Engineer: The target is fatty acid-binding protein homolog 1 from Echinococcus granulosus, and the binder is a nanobody.

Target sequence: MEAFLGTWKMEKSEGFDKIMERLGVDFVTRKMGNLVKPNLIVTDLGGGKYKMRSESTFKTTECSFKLGEKFKEVTPDSREVASLITVENGVMKHEQDDKTKVTYIERVVEGNELKATVKVDEVVCVRTYSKVA

Starting nanobody: AVQLQASGGGFVQPGGSLRLSCAASGFTVSTFIMGWFRQAPGKEREFVSAIFPIRGATYYADSVKGRFTISRDNSKNTVYLQMNSLRAEDTATYYCAAVDPGNGESRPYGYWGQGTQVTVSS

The two are predicted to dock like this:
């Protein structure tokens, strides 16, 4: 978790429209949602607990979790999901289960770059962040 | 019910100006993402501009940036698109759109109004 802590500015997002479409988001909402590049803030709350916050003009979402323990999360598109976050070999694996589809997110940090790969079924989105100085 | 009534279209010469209005009912415009899309014949509907509820952030397609201004009048529950320095390529049907961002019980959902025609021609 140490490598993931901090504030991350989204620099690039590829394939997000297709992810939203697969998750049942309508055309207008997808186009409006694609206008924003949310910041990602990861905080150590102590006691093995962490907070992950997504901030944008569209919506700000936040969740608190312990690694390996399932928790409830509300996504930016207002789905209530059962989530699980683990870190294995420097890869943060984040699952979001909305009872019909599971979104798999893998985050890797290399230097000042965080790369998030989002998958739903065969659809893939890659988001790239830089660490805020 | 959510309703959007777009108006203000017309014929205008290149370089001219028009102001489009979108009167909303069934919701408060300051709580939704409000925007404009346009569709020229034979083309897909494309994004033009949006104004967001949080901080009133505005967004513009590159093709209209600097020429178009979106604004919101909460007292009239109305959104405007001020279009200046109009060009022939701005000719399209313009649609007002609204997105309910949702509140944890409902997913975000987008709504359209009926279009208003803008024709930029000599």
């Amino acid at each position: 978790m140490e490598a993931f802590l901090g504030t991350w500015k989204m620099e690039k997002s590829e394939g997000f429209d297709k992810i939203m479409e697969r998750l049942g988001v309508d055309f207008v909402t997808r186009k409006m949602g694609n206008l924003v590049k949310p910041n990602l803030i990861v905080t150590d709350l102590g006691g093995g607990k962490y907070k992950m916050r997504s901030e944008s003009t569209f919506k700000t979402t936040e969740c608190s979790f312990k690694l390996g323990e399932k928790f409830k999360e509300v996504t930016p598109d207002s789905r209530e999901v059962a989530s699980l976050i683990t870190v294995e070999n420097g890869v943060m694996k984040h699952e979001q289960d909305d009872k019909t589809k599971v979104t798999y997110i893998e985050r890797v940090v290399e230097g000042n770059e965080l790369k998030a790969t989002v998958k739903v079924d065969e659809v893939v989105c890659v988001r790239t962040y830089s660490k805020v100085a | 019910a959510v309703q959007l009534q777009a108006s203000g279209g017309g014929f205008v010469q290149p370089g001219g100006s028009l102001r489009l209005s979108c009167a909303a009912s069934g919701f408060t415009v300051s709580t939704f993402i409000m925007g404009w899309f346009r569709q020229a014949p034979g083309k897909e509907r494309e994004f033009v501009s949006a104004i967001f509820p949080i901080r009133g952030a505005t967004y513009y397609a590159d093709s209209v940036k600097g020429r178009f201004t979106i604004s919101r009048d909460n007292s009239k529950n109305t959104v405007y698109l001020q279009m200046n320095s109009l060009r022939a390529e701005d000719t399209a049907t313009y649609y007002c759109a609204a997105v309910d961002p949702g509140n944890g019980e409902s997913r975000p959902y987008g709504y359209w109004g009926q279009g208003t025609q803008v024709t930029v021609s000599s």

Where do they meet?

Analyst: At a largely hydrophobic helical patch on the target, including F27, V28, M32 and L35, and the neighboring loops around F58 and D77. Numbering is sequential along each chain. Structures and outcomes alike are computed, with a model's score deciding each comparison in place of an assay. Each design is compared with the working design, the best so far, and only improvements carry forward.

Engineer: What does M34L/Y59N/V99T/G104Y do?

Analyst: Predicted binding is reduced. In CDR3, V99 lies against target V28, T29 and M32, whereas T99 loses V28. In CDR2, N59 still meets target L35. Added polarity may suit this greasy surface poorly, but no replacement is isolated.

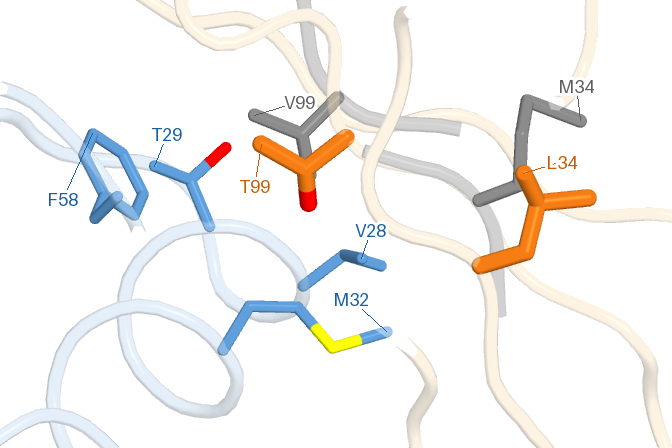
V99T and M34L, with old side chains gray, new ones orange, and target V28, T29, M32 and F58 blue. The close-ups each come from a single predicted structure, whose polar contacts are dashed; the text goes by what most predictions agree on, which may be fewer bonds.

Engineer: And G110Y?

Analyst: Predicted binding is unchanged. This CDR3 position trades backbone hydrogen bonds to target D26 and T29 for packing against D26 and V28. New backbone bonds elsewhere in the loop may compensate.

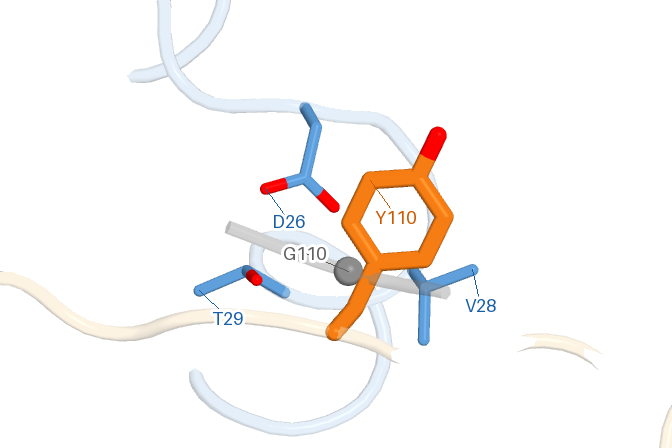
G110Y beside target D26, V28 and T29.

Engineer: What about S106N?

Analyst: It is level by the score. CDR3's S106 only grazes target S78, and N106 makes a backbone hydrogen bond there without evident benefit.

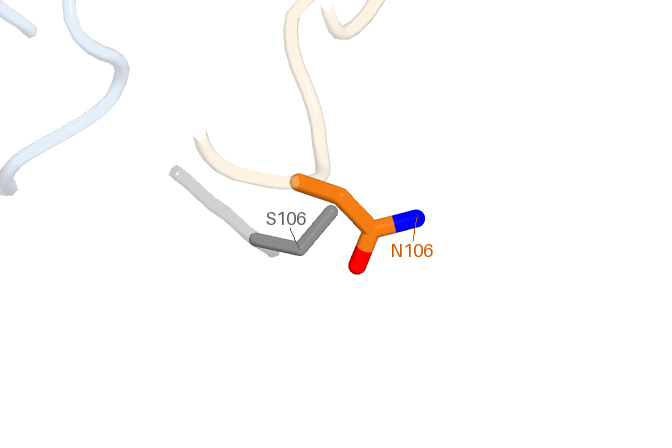
S106N, with no target residue near enough to draw.

Engineer: How does G35Y fare?

Analyst: Predicted binding is greatly reduced, and the complex cannot be placed reliably. G35 in CDR1 sits just within reach of target M32, so there is probably no room for an aromatic ring.

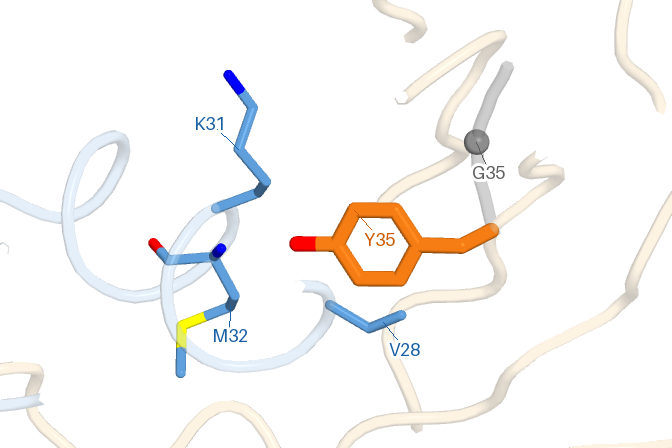
G35Y with target V28, K31 and M32.

Engineer: What happens with I54N/A57Q/G104T/P108N?

Analyst: Predicted binding is unchanged. CDR3's P108 rests on target F58 and D77, while N108 merely brushes D26. The other three positions contribute little contact. Fresh packing, including binder V99 against target F58, may offset the loss.

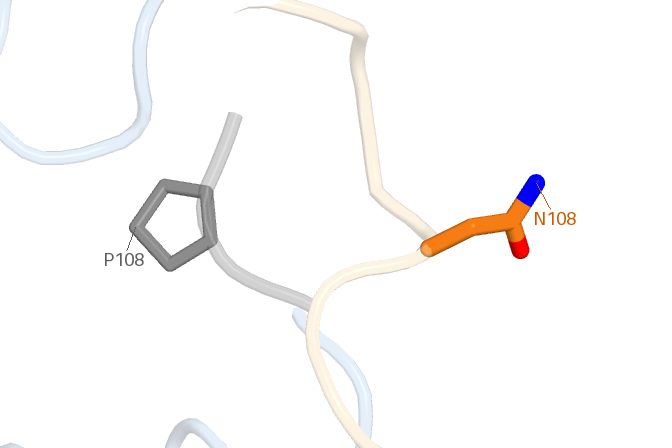
P108N, with the old binder overlaid on the new pose and no target residue close enough to draw.

Engineer: And I33L/G102Q/G104H/S106T?

Analyst: That design is inferior by the score. CDR1's L33 still meets target M32 and F58, but binder A50 and V99 lose M32, and positions 102 and 104 lose their faint contacts. Poorer packing around that methionine is plausible, though no single replacement can be blamed.

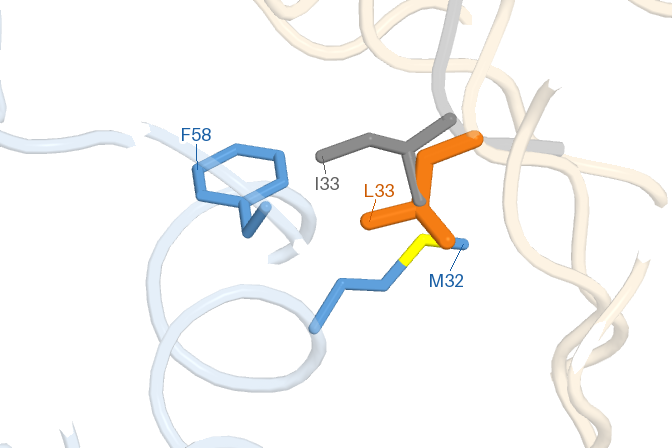
I33L beside target M32 and F58.

Engineer: What about I33D/A98F/S106D/Y109K?

Analyst: Predicted binding is unchanged. D33 keeps target F58 but loses M32, while binder F52 shifts from target T57 and F58 onto M32, perhaps filling in. The three CDR3 positions remain peripheral.

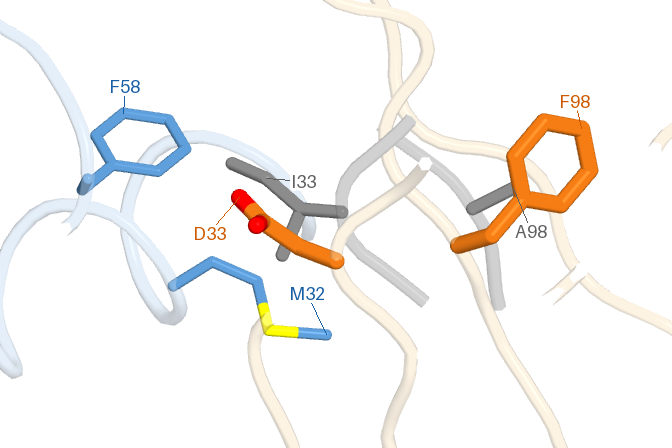
I33D and A98F with target M32 and F58.

Engineer: How does A50V/I54H/R107Q/P108M compare?

Analyst: It is far inferior by the score, with no dependable pose. Originally, A50 touches target M32, P108 lies on target F58 and D77, and CDR3's R107 forms a salt bridge with D77. Neutral glutamine cannot make that bridge, although the other replacements may also matter.

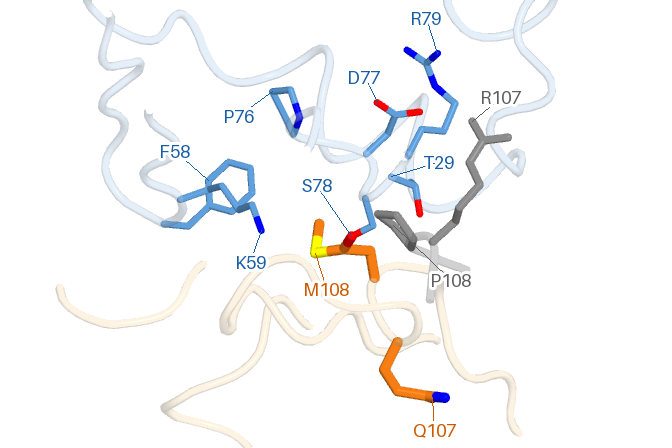
P108M and R107Q among target F58, K59, D77 and R79.

Engineer: What does P101V do?

Analyst: Predicted binding is slightly improved, and this becomes the working design. The CDR3 position keeps its backbone hydrogen bond to target K59 and adds packing against F58. A branched hydrocarbon probably suits that aromatic ring.

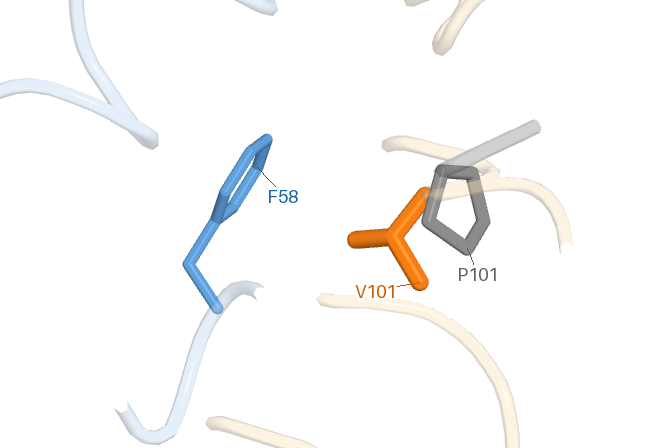
P101V beside target F58.

Engineer: And S106E?

Analyst: It ties with the working design. Both residues bond to target S78 through the backbone, which may explain the indifference to side chain. Framework W112 loses its contact with target F27.

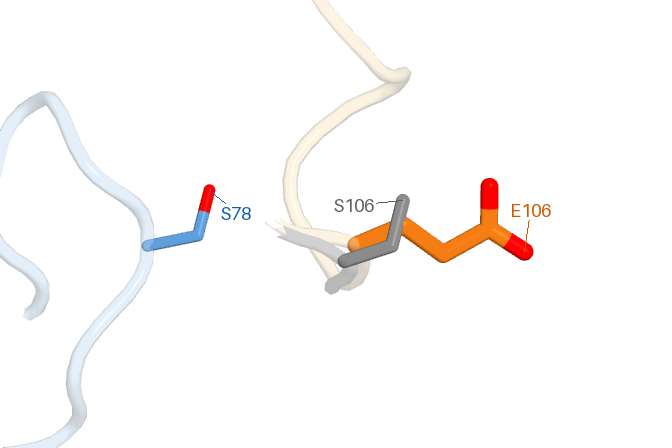
S106E beside target S78.

Engineer: What about P108N alone?

Analyst: Predicted binding is reduced. Packing against target F58 and D77 gives way to glancing contacts, and binder V101 and R107 lose hydrogen bonds. Proline may help seat the loop here, though the earlier combination tolerates asparagine, so the cost seems to depend on context.

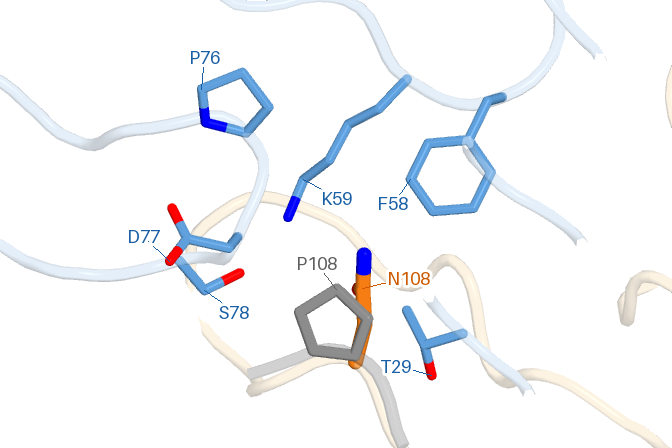
P108N among target T29, F58, K59 and D77.

Engineer: How does R107N fare?

Analyst: Predicted binding is sharply reduced, leaving no trustworthy pose. Arginine hydrogen-bonds to the backbones of target L23 and D77 and pairs with D77's charge, despite the nearby positive target R79. Asparagine presumably lacks the necessary reach and charge.

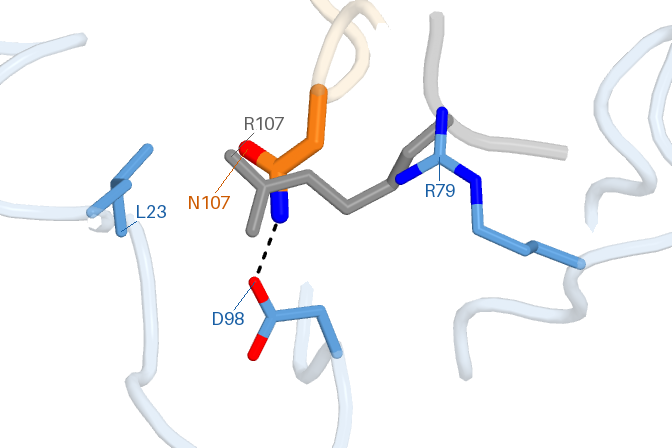
R107N with target L23, R79 and D98, the old binder overlaid on the new pose.

Engineer: What happens with M34I/V99L/G102R/E105A?

Analyst: Predicted binding is unchanged. L99 exchanges target V28 for F58 while keeping T29 and M32, and the other replacements only skim the target. Binder V101 and R107 lose hydrogen bonds, possibly balanced by new packing from R107 and P108.

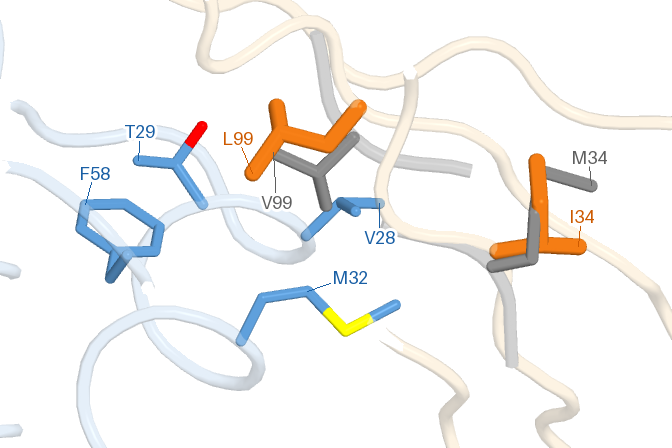
V99L and M34I with target V28, T29, M32 and F58.

Engineer: And R107Y?

Analyst: By the score it is far inferior, and its placement is uncertain. Tyrosine is large and can hydrogen-bond, but cannot form the salt bridge to target D77. Bulk is apparently no substitute for arginine's charged tip.

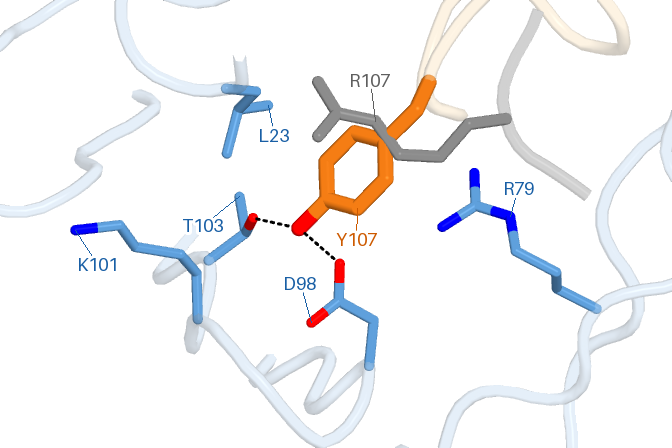
R107Y with target L23, R79 and D98, the old binder superimposed on the new pose.

Engineer: What does V101L do?

Analyst: It leaves predicted binding unchanged. Leucine preserves the packing against target F58 and the backbone bond to K59, so either aliphatic side chain seems adequate. Valine stays.

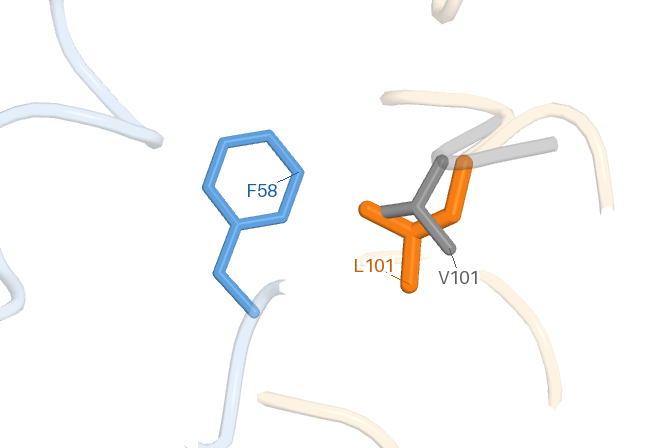
V101L beside target F58.

Engineer: How about F52H/E105H/R107Y/P108K?

Analyst: Predicted binding is greatly reduced, with no reliable arrangement. The design removes CDR2's F52, which covers target L35, V36, T57 and F58, along with both CDR3 partners of target D77. R107Y alone already causes a large drop, so the others' effects cannot be read.

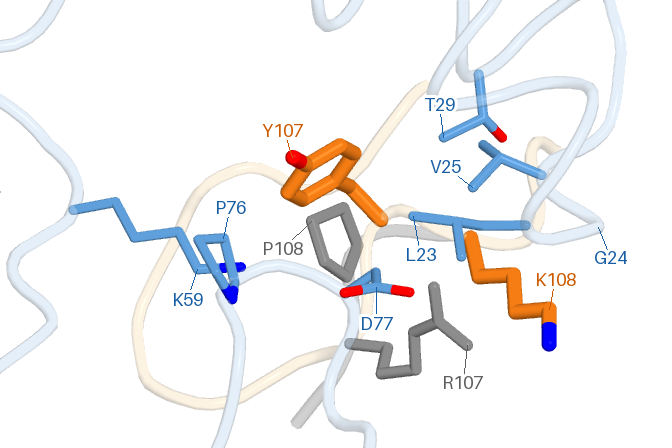
R107Y and P108K with target L23, T29, K59 and D77, the old binder overlaid on the new pose.

Engineer: And Y109K alone?

Analyst: Predicted binding is improved, and K109 joins the working design. Both residues only graze target D26 and T29. Binder P108 gains packing against T29, while G110 loses its bond there. These contacts do not explain the gain. Attraction to acidic D26 is possible, though the earlier combination containing Y109K shows no net benefit.

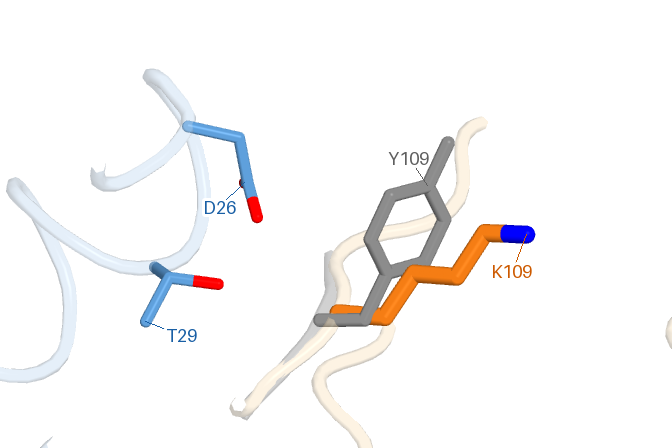
Y109K beside target D26 and T29.

Engineer: What about P53R/D100N/N103T/P108A?

Analyst: It is superior by the score, and all four carry forward. A108 gives up proline's contact with target T29 but stays against D77 and adds a backbone-to-backbone hydrogen bond with it. Binder V101's backbone bond moves from target K59 to S78, G102 bonds to both, and S106 and R107 each lose a bond. R53 and T103 touch the target lightly, while N100 has no steady contact. CDR3 may settle more favorably, but the credit belongs to the group.

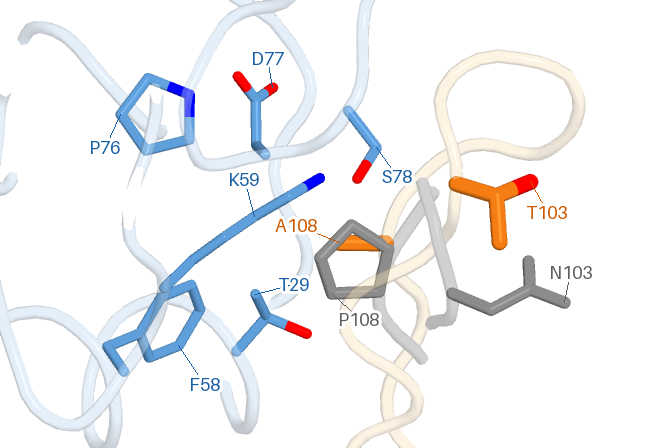
P108A and N103T among target T29, K59, D77 and S78.

Engineer: Which design is best overall?

Analyst: The one carrying P53R/D100N/P101V/N103T/P108A/Y109K. Its predicted binding is greatly improved over the start, and its interface is confidently modelled.

Final nanobody: AVQLQASGGGFVQPGGSLRLSCAASGFTVSTFIMGWFRQAPGKEREFVSAIFRIRGATYYADSVKGRFTISRDNSKNTVYLQMNSLRAEDTATYYCAAVNVGTGESRAKGYWGQGTQVTVSS

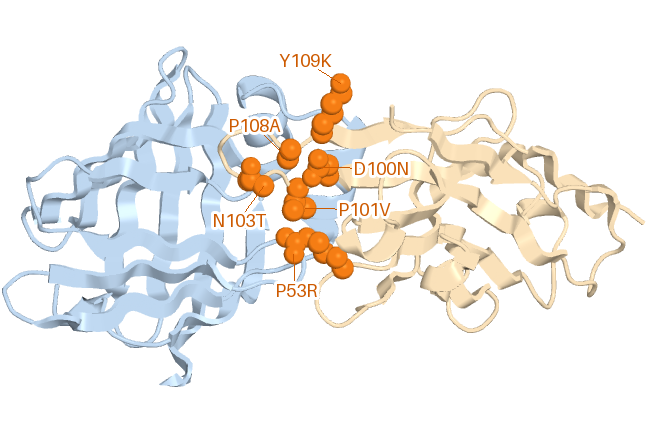
The whole final complex, with the target pale blue, the binder pale orange and side chains that differ from the start as orange spheres.

Engineer: What does this target want from a binder?

Analyst: The predictions favor a hydrophobic face over the target's helical patch, supplied by binder I33, F37, F47, A50, F52, Y59, V99 and W112. That rests mostly on contacts, since none of these is replaced alone. In CDR3, they favor arginine at 107 for target D77, valine or leucine at 101 for target F58, and lysine at 109 near target D26. Alanine at 108, with its accompanying replacements, suits a loop that bonds through its backbone to target K59, D77 and S78, while binder position 106 accepts several polar residues.

They disfavor replacing R107, putting a bulky ring at binder position 35, and introducing asparagine at 108 on its own. Extra contacts do not by themselves improve predicted binding, so judge each alongside what the neighboring residues lose.